The starting design was a 71-residue minibinder with three helices, modelled against an LTXXQ motif family protein from Anaerospora hongkongensis.

Target sequence: MLVCLALLACTAVLAKSPDLWQITPEQKQSMQITLQKANEQIRQIKENDPHPAGAIHRRDEAKAIQSVRLTAIQEILNTMPPQQQTAWSEFLTQGKENRKSLMQELNLSQQQKLKLLSILENAKAAAWEAAADPALTVEDIQKHLRQQNQLAASQIRTILKPNQLNKYDNWKQNHGKIFWLL

Starting binder sequence: DDDDDLDDDDLDDFLSDDNWDKFTAETYALAPLLYLLMKSSGVVFSGDGDDFDDTMAELDRFFSRVLGISS

The binder's short first helix lay against target Gln110, Leu114 and Leu117. Its long second helix formed much of the interface, running from target Met103 and Leu116 past Trp88 and Phe91 to Val138. The third helix presented nonpolar side chains to target Trp21, Phe91 and Ile178, while aspartates around its start paired with target Arg146 and Lys177.

None of these binders was made or assayed; all structures and outcomes were computed. Each candidate was built from, and compared with, the best design so far, termed the reference.

## Candidate 1: Glu58Thr

The Glu58Thr variant was predicted to perform on par with the reference and was not retained. In the binder's third helix, Glu58 had rested against target Gly176 and Ile178 and hydrogen-bonded to the backbone of Lys177. The shorter threonine only grazed that lysine, suggesting that the glutamate's contacts were dispensable.

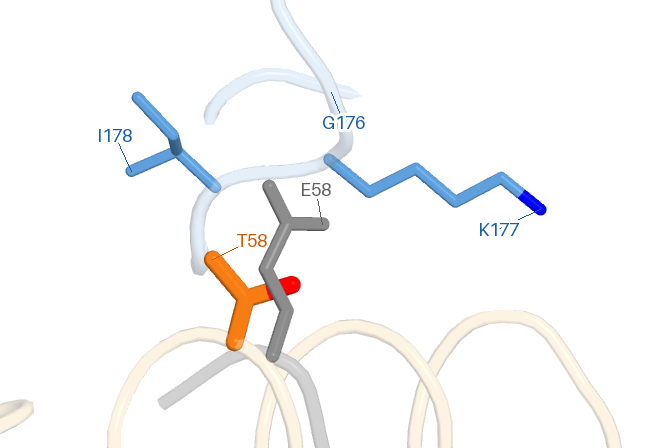
Glu58Thr beside target Gly176, Lys177 and Ile178, with the old side chain gray, the new one orange and target residues blue. Throughout, dashed lines are the polar contacts of just the one model drawn; the text counts only contacts that most of the models share.

## Candidate 2: Leu36Ile and Leu67Ala

Together, Leu36Ile and Leu67Ala pushed predicted binding neither up nor down, and the reference stood. In the second helix, isoleucine kept the leucine's contacts with target Trp21 and Met80 and added Ile23 and Trp88. In the third, the small alanine retained target Leu20 but lost Trp21, Gln83 and Ala87. A gain may have offset a loss, or neither may have mattered much.

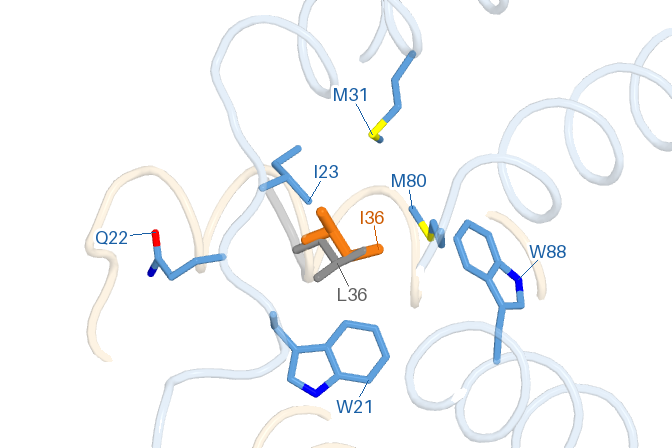
Leu36Ile among target Trp21, Ile23, Met80 and Trp88.

## Candidate 3: Asp2His and Asp12Ser

With Asp2His and Asp12Ser, modelled binding held steady, and neither edit was kept. Binder position 2, in the N-terminal loop, had no persistent target contact in either form. In the first helix, serine gave up the aspartate's hydrogen bond to target Gln110, apparently at little cost.

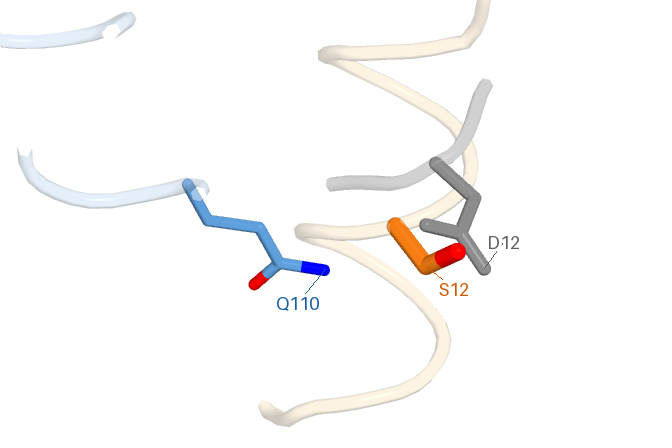
Asp12Ser next to target Gln110.

## Candidate 4: Leu59Tyr

Leu59Tyr made for an essentially unchanged binder in the prediction and was set aside. The tyrosine preserved this third-helix position's contacts with target Phe91 and Ile178, and its hydroxyl bonded to the backbone of Ile178 and Trp180. However, binder Tyr28 lost its hydrogen bond to target Phe179. Such exchanges, or the cost of removing a hydroxyl from water, may have cancelled any benefit.

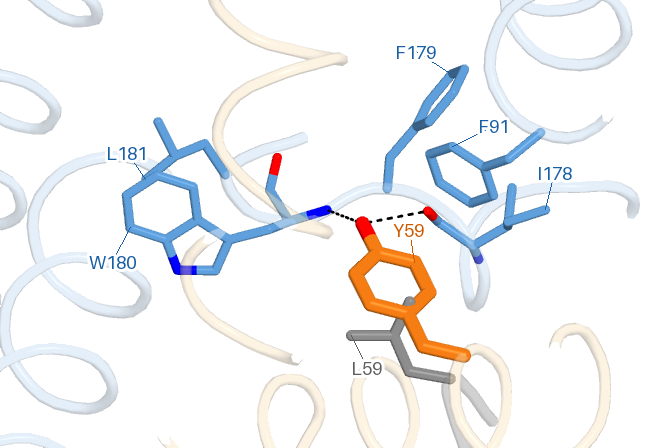
Leu59Tyr with target Phe91, Ile178 and Trp180.

## Candidate 5: Asn19Phe

The prediction was that Asn19Phe strengthened binding, and this candidate became the reference. At the start of the second helix, asparagine had only brushed target Lys63 and Gln66. Phenylalanine lay against target Ala62, Gln66 and Leu117, and its backbone formed a hydrogen bond to Gln66. The ring probably covered a partly nonpolar patch that the small polar amide had left unused.

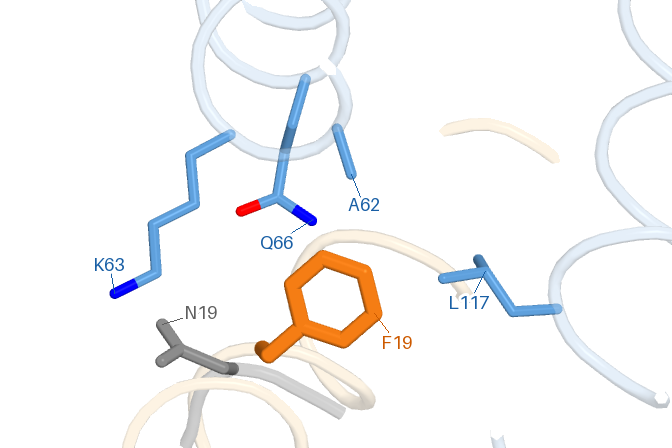
Asn19Phe beside target Ala62, Lys63, Gln66 and Leu117.

## Candidate 6: Trp20Leu

The Trp20Leu variant was predicted to perform worse than the reference and was discarded. Binder Trp20, early in the second helix, had nestled among target Met103, Leu116 and Leu117. Leucine lost these contacts and made only a glancing approach to target Arg99. Hydrophobicity alone seemed insufficient without the reach and breadth of the indole ring.

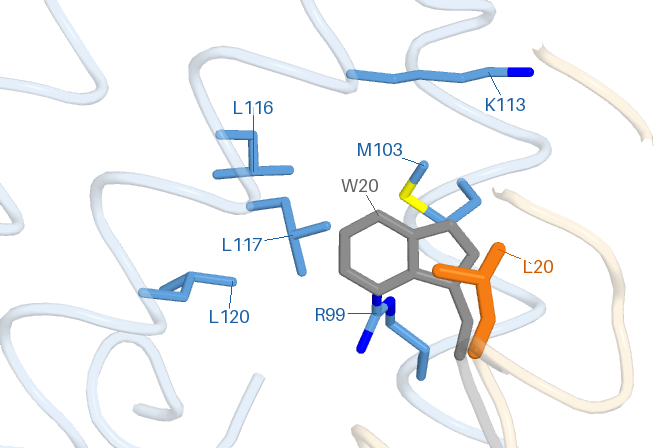
Trp20Leu among target Arg99, Met103, Leu116 and Leu117.

## Candidate 7: Phe19Thr and Ser64Met

Phe19Thr and Ser64Met pushed computed binding downward, so both were dropped. Threonine lost the ring's contacts with target Ala62 and Leu117 and only skimmed Lys63 and Gln66, much like the original asparagine. In the third helix, serine had scarcely reached target Trp21, and methionine found no lasting partner. Removal of the ring was the likelier cause, although the edits were not separated.

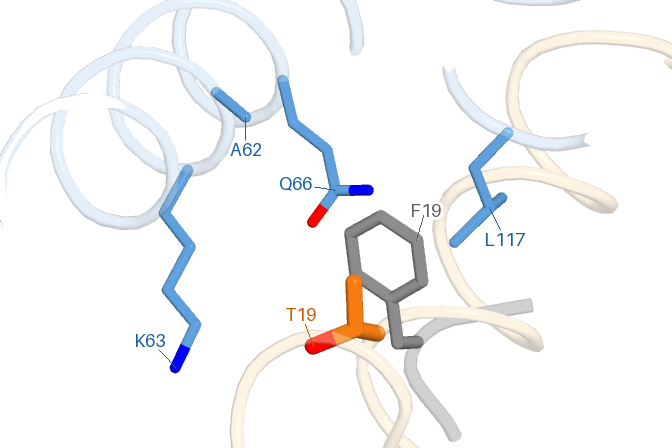
Phe19Thr beside target Ala62, Lys63, Gln66 and Leu117.

## Candidate 8: Leu6Asn and Thr27Ile

With Leu6Asn and Thr27Ile, predicted binding weakened, leaving the reference in place. In the N-terminal loop, asparagine lost the leucine's hold on target Ala55 and Ile56. In the second helix, isoleucine traded the threonine's hydrogen bond to target Lys124 for nonpolar contact with that lysine and Leu120. Either the loosened loop or the missing hydroxyl could have been responsible.

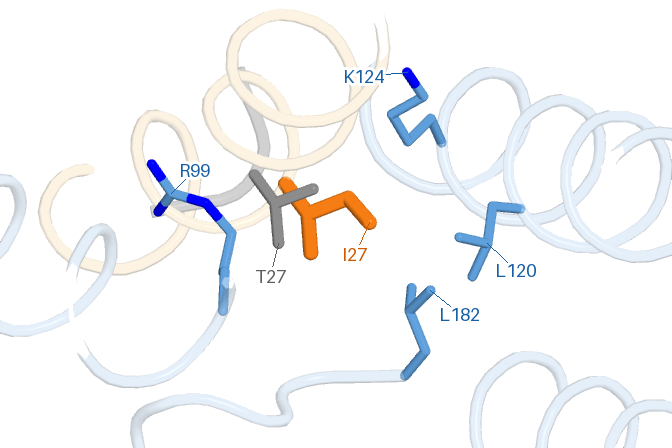
Thr27Ile with target Leu120, Lys124 and Leu182.

## Candidate 9: Trp20Tyr and Leu30Tyr

Trp20Tyr and Leu30Tyr, both in the second helix, made for a worse predicted binder and were not adopted. Binder Tyr20 touched target Met103, Lys113 and Leu117 but missed Leu116, which tryptophan had reached. Binder Tyr30 met the same target residues as leucine had, Ala127 and Trp128. The contacts pointed toward position 20, though a cost from the bulkier residue at 30 could not be excluded.

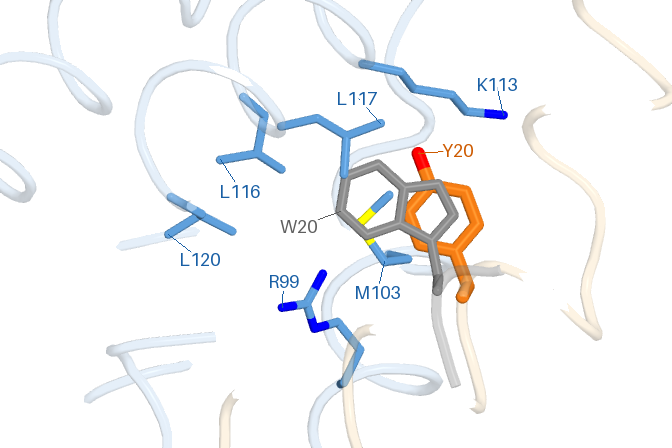
Trp20Tyr among target Met103, Lys113, Leu116 and Leu117.

## Candidate 10: Asp51Glu

Asp51Glu was expected to leave binding about the same and was not carried forward. At the start of the third helix, the longer acid formed its salt bridge with target Lys172 in place of Lys177. One lysine appeared to serve as well as the other.

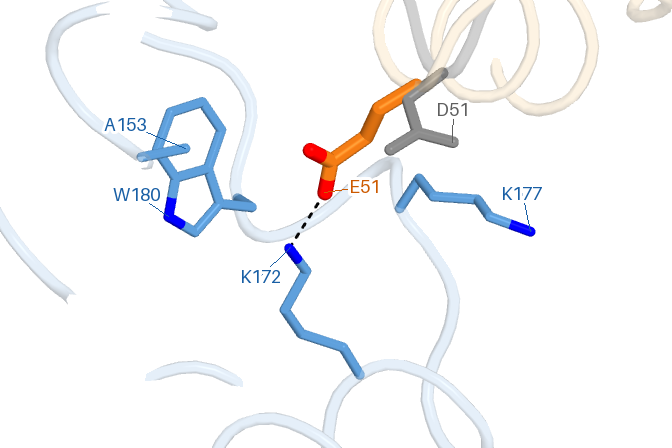
Asp51Glu near target Lys172 and Lys177.

## Candidate 11: Asp3Phe and Leu59Ile

The variant carrying Asp3Phe and Leu59Ile was predicted to outperform the reference and replaced it. In the N-terminal loop, aspartate had touched target Gly54 and Ala55. Phenylalanine instead lay along target Ile56 through Arg59, reached Leu114 and made a backbone-to-backbone hydrogen bond with His57. Binder Asp1 also engaged target Arg59, while binder Leu6 left its earlier site.

In the third helix, Ile59 kept target Phe91 but lost Ile178. Anchoring of the loop by a nonpolar ring was the more plausible source of the gain, but neither edit was examined alone.

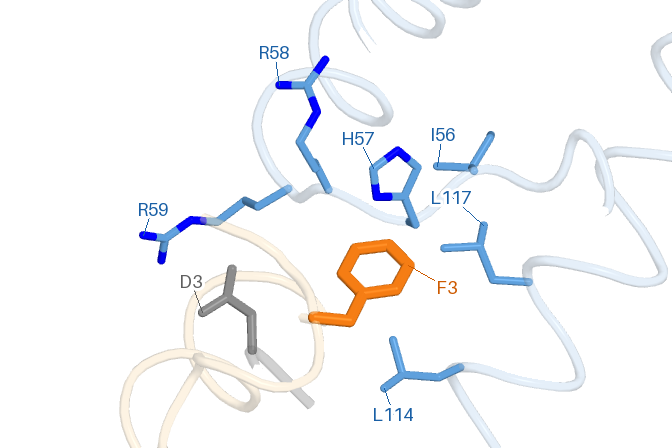
Asp3Phe, with the old binder laid onto the new pose, beside target Ile56, His57, Arg58, Arg59 and Leu114.

## Candidate 12: Tyr28Arg and Leu67Lys

Tyr28Arg and Leu67Lys drove modelled binding down and were rejected. In the second helix, tyrosine had fitted against target Phe91, Leu92, Gly95 and Trp180. Arginine hydrogen-bonded to the target backbone at Phe91 and Gln94, but surrendered much of that fit and brought its positive charge close to Arg99. In the third helix, lysine exchanged contacts with target Trp21, Gln83 and Ala87 for a salt bridge to target Asp19. The new polar interactions apparently did not repay the lost packing.

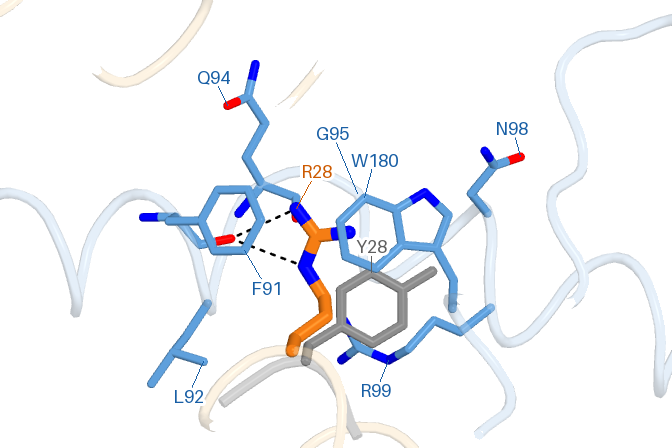
Tyr28Arg among target Phe91, Leu92, Gln94, Gly95, Arg99 and Trp180.

## Candidate 13: Ala29Gly and Leu37Arg

With Ala29Gly and Leu37Arg, predicted binding improved, and both second-helix edits entered the reference. Glycine lost the alanine's contact with target Ile73, while its backbone hydrogen-bonded to target Trp88. Whereas leucine had leaned on target Lys28, arginine lay against Ile141 and bonded to the backbone of the target loop at Asp133 and Leu136. A long hydrogen-bond donor suits exposed loop carbonyls, and glycine may have eased a close approach, but their separate contributions remained unresolved.

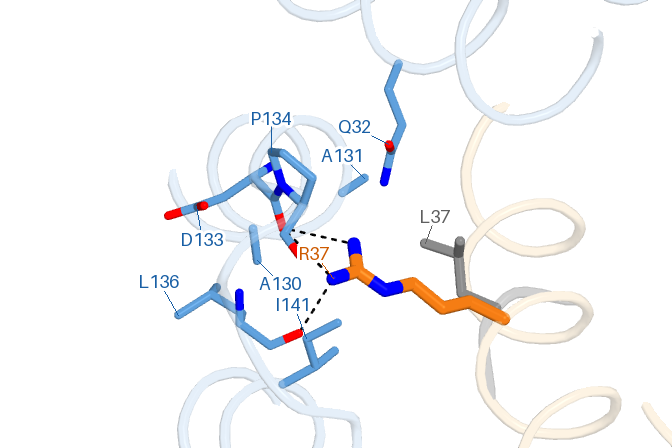
Leu37Arg beside target Asp133, Leu136 and Ile141.

## Candidate 14: Trp20Phe

Trp20Phe made for a poorer binder in the model, so tryptophan stayed. Phenylalanine kept target Met103 and Leu117 and added Arg99, but lost Lys113 and Leu116. Farther away, binder Asp1 released target Arg59. Like leucine and tyrosine before it, phenylalanine failed to reach target Leu116, suggesting that the site needed the full span of the indole.

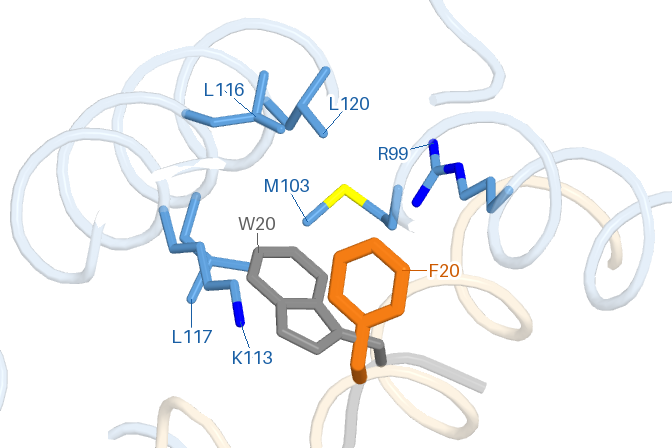
Trp20Phe among target Arg99, Met103, Lys113, Leu116 and Leu117.

## Candidate 15: Leu15His and Gly29Thr

The prediction was that Leu15His and Gly29Thr weakened binding greatly, and neither was kept. In the loop after the first helix, leucine had contacted target Lys113 and Leu114; histidine lost Leu114 and hydrogen-bonded to Gln110 and Lys113. Threonine touched target Ile73 and Trp88 but lacked the glycine's backbone hydrogen bond, and binder Asp1 again parted from target Arg59. A polar group at a nonpolar site and a branched side chain in a tight space could both have hurt, though the contacts did not fully explain so large a decline.

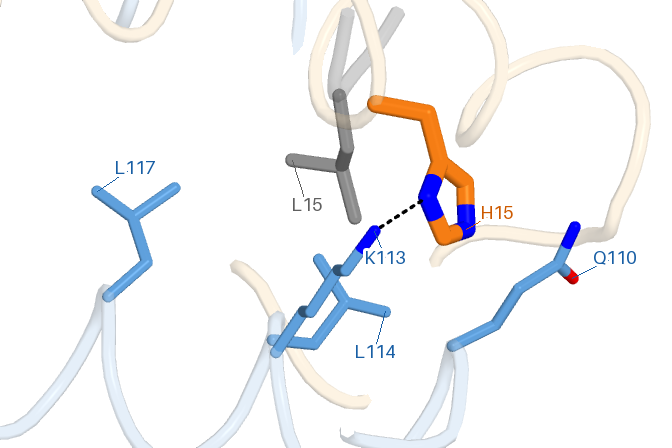
Leu15His with target Gln110, Lys113, Leu114 and Leu117.

## The resulting design and the target's preferences

Candidate 13 was the best design overall, with predicted binding far better than that of the start. It carried Asp3Phe, Asn19Phe, Ala29Gly, Leu37Arg and Leu59Ile.

Final binder sequence: DDFDDLDDDDLDDFLSDDFWDKFTAETYGLAPLLYLRMKSSGVVFSGDGDDFDDTMAEIDRFFSRVLGISS

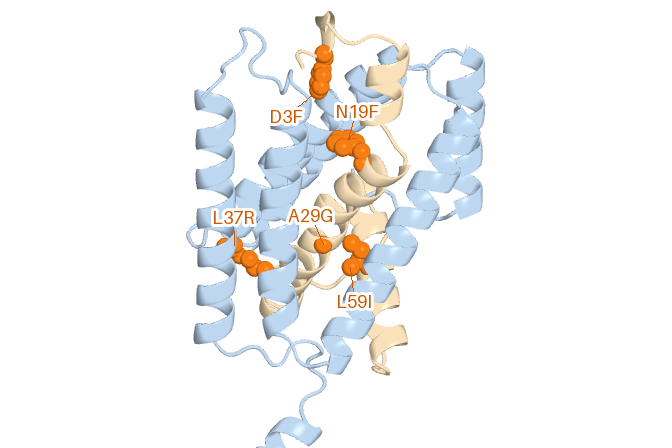
The whole final complex, with the target pale blue, the binder pale orange and side chains that differ from the start as orange spheres.

The predictions most clearly favored large aromatic side chains around target Leu117: phenylalanine at binder position 19 and tryptophan at 20, each supported by single edits. Paired edits gave more tentative support to binder Phe3 along target Ile56 to Arg59, a nonpolar binder Leu15, and binder Tyr28 against target Phe91 and Leu92. They likewise favored a hydroxyl at binder position 27, a very small residue at 29 and an arginine at 37 able to reach the target's loop backbone.

Other parts of the modelled interface were never varied, including binder Glu26 between target Arg69 and Lys124, and binder Pro32 and Leu33 against target Trp88. Binder positions 2, 12, 51, 58 and 59 tolerated the substitutions tried.

The predictions argued against shrinking the rings at binder positions 19 and 20 and, less directly, against placing a positive charge beside target Arg99 or trading established nonpolar contacts for hydrogen bonds and salt bridges.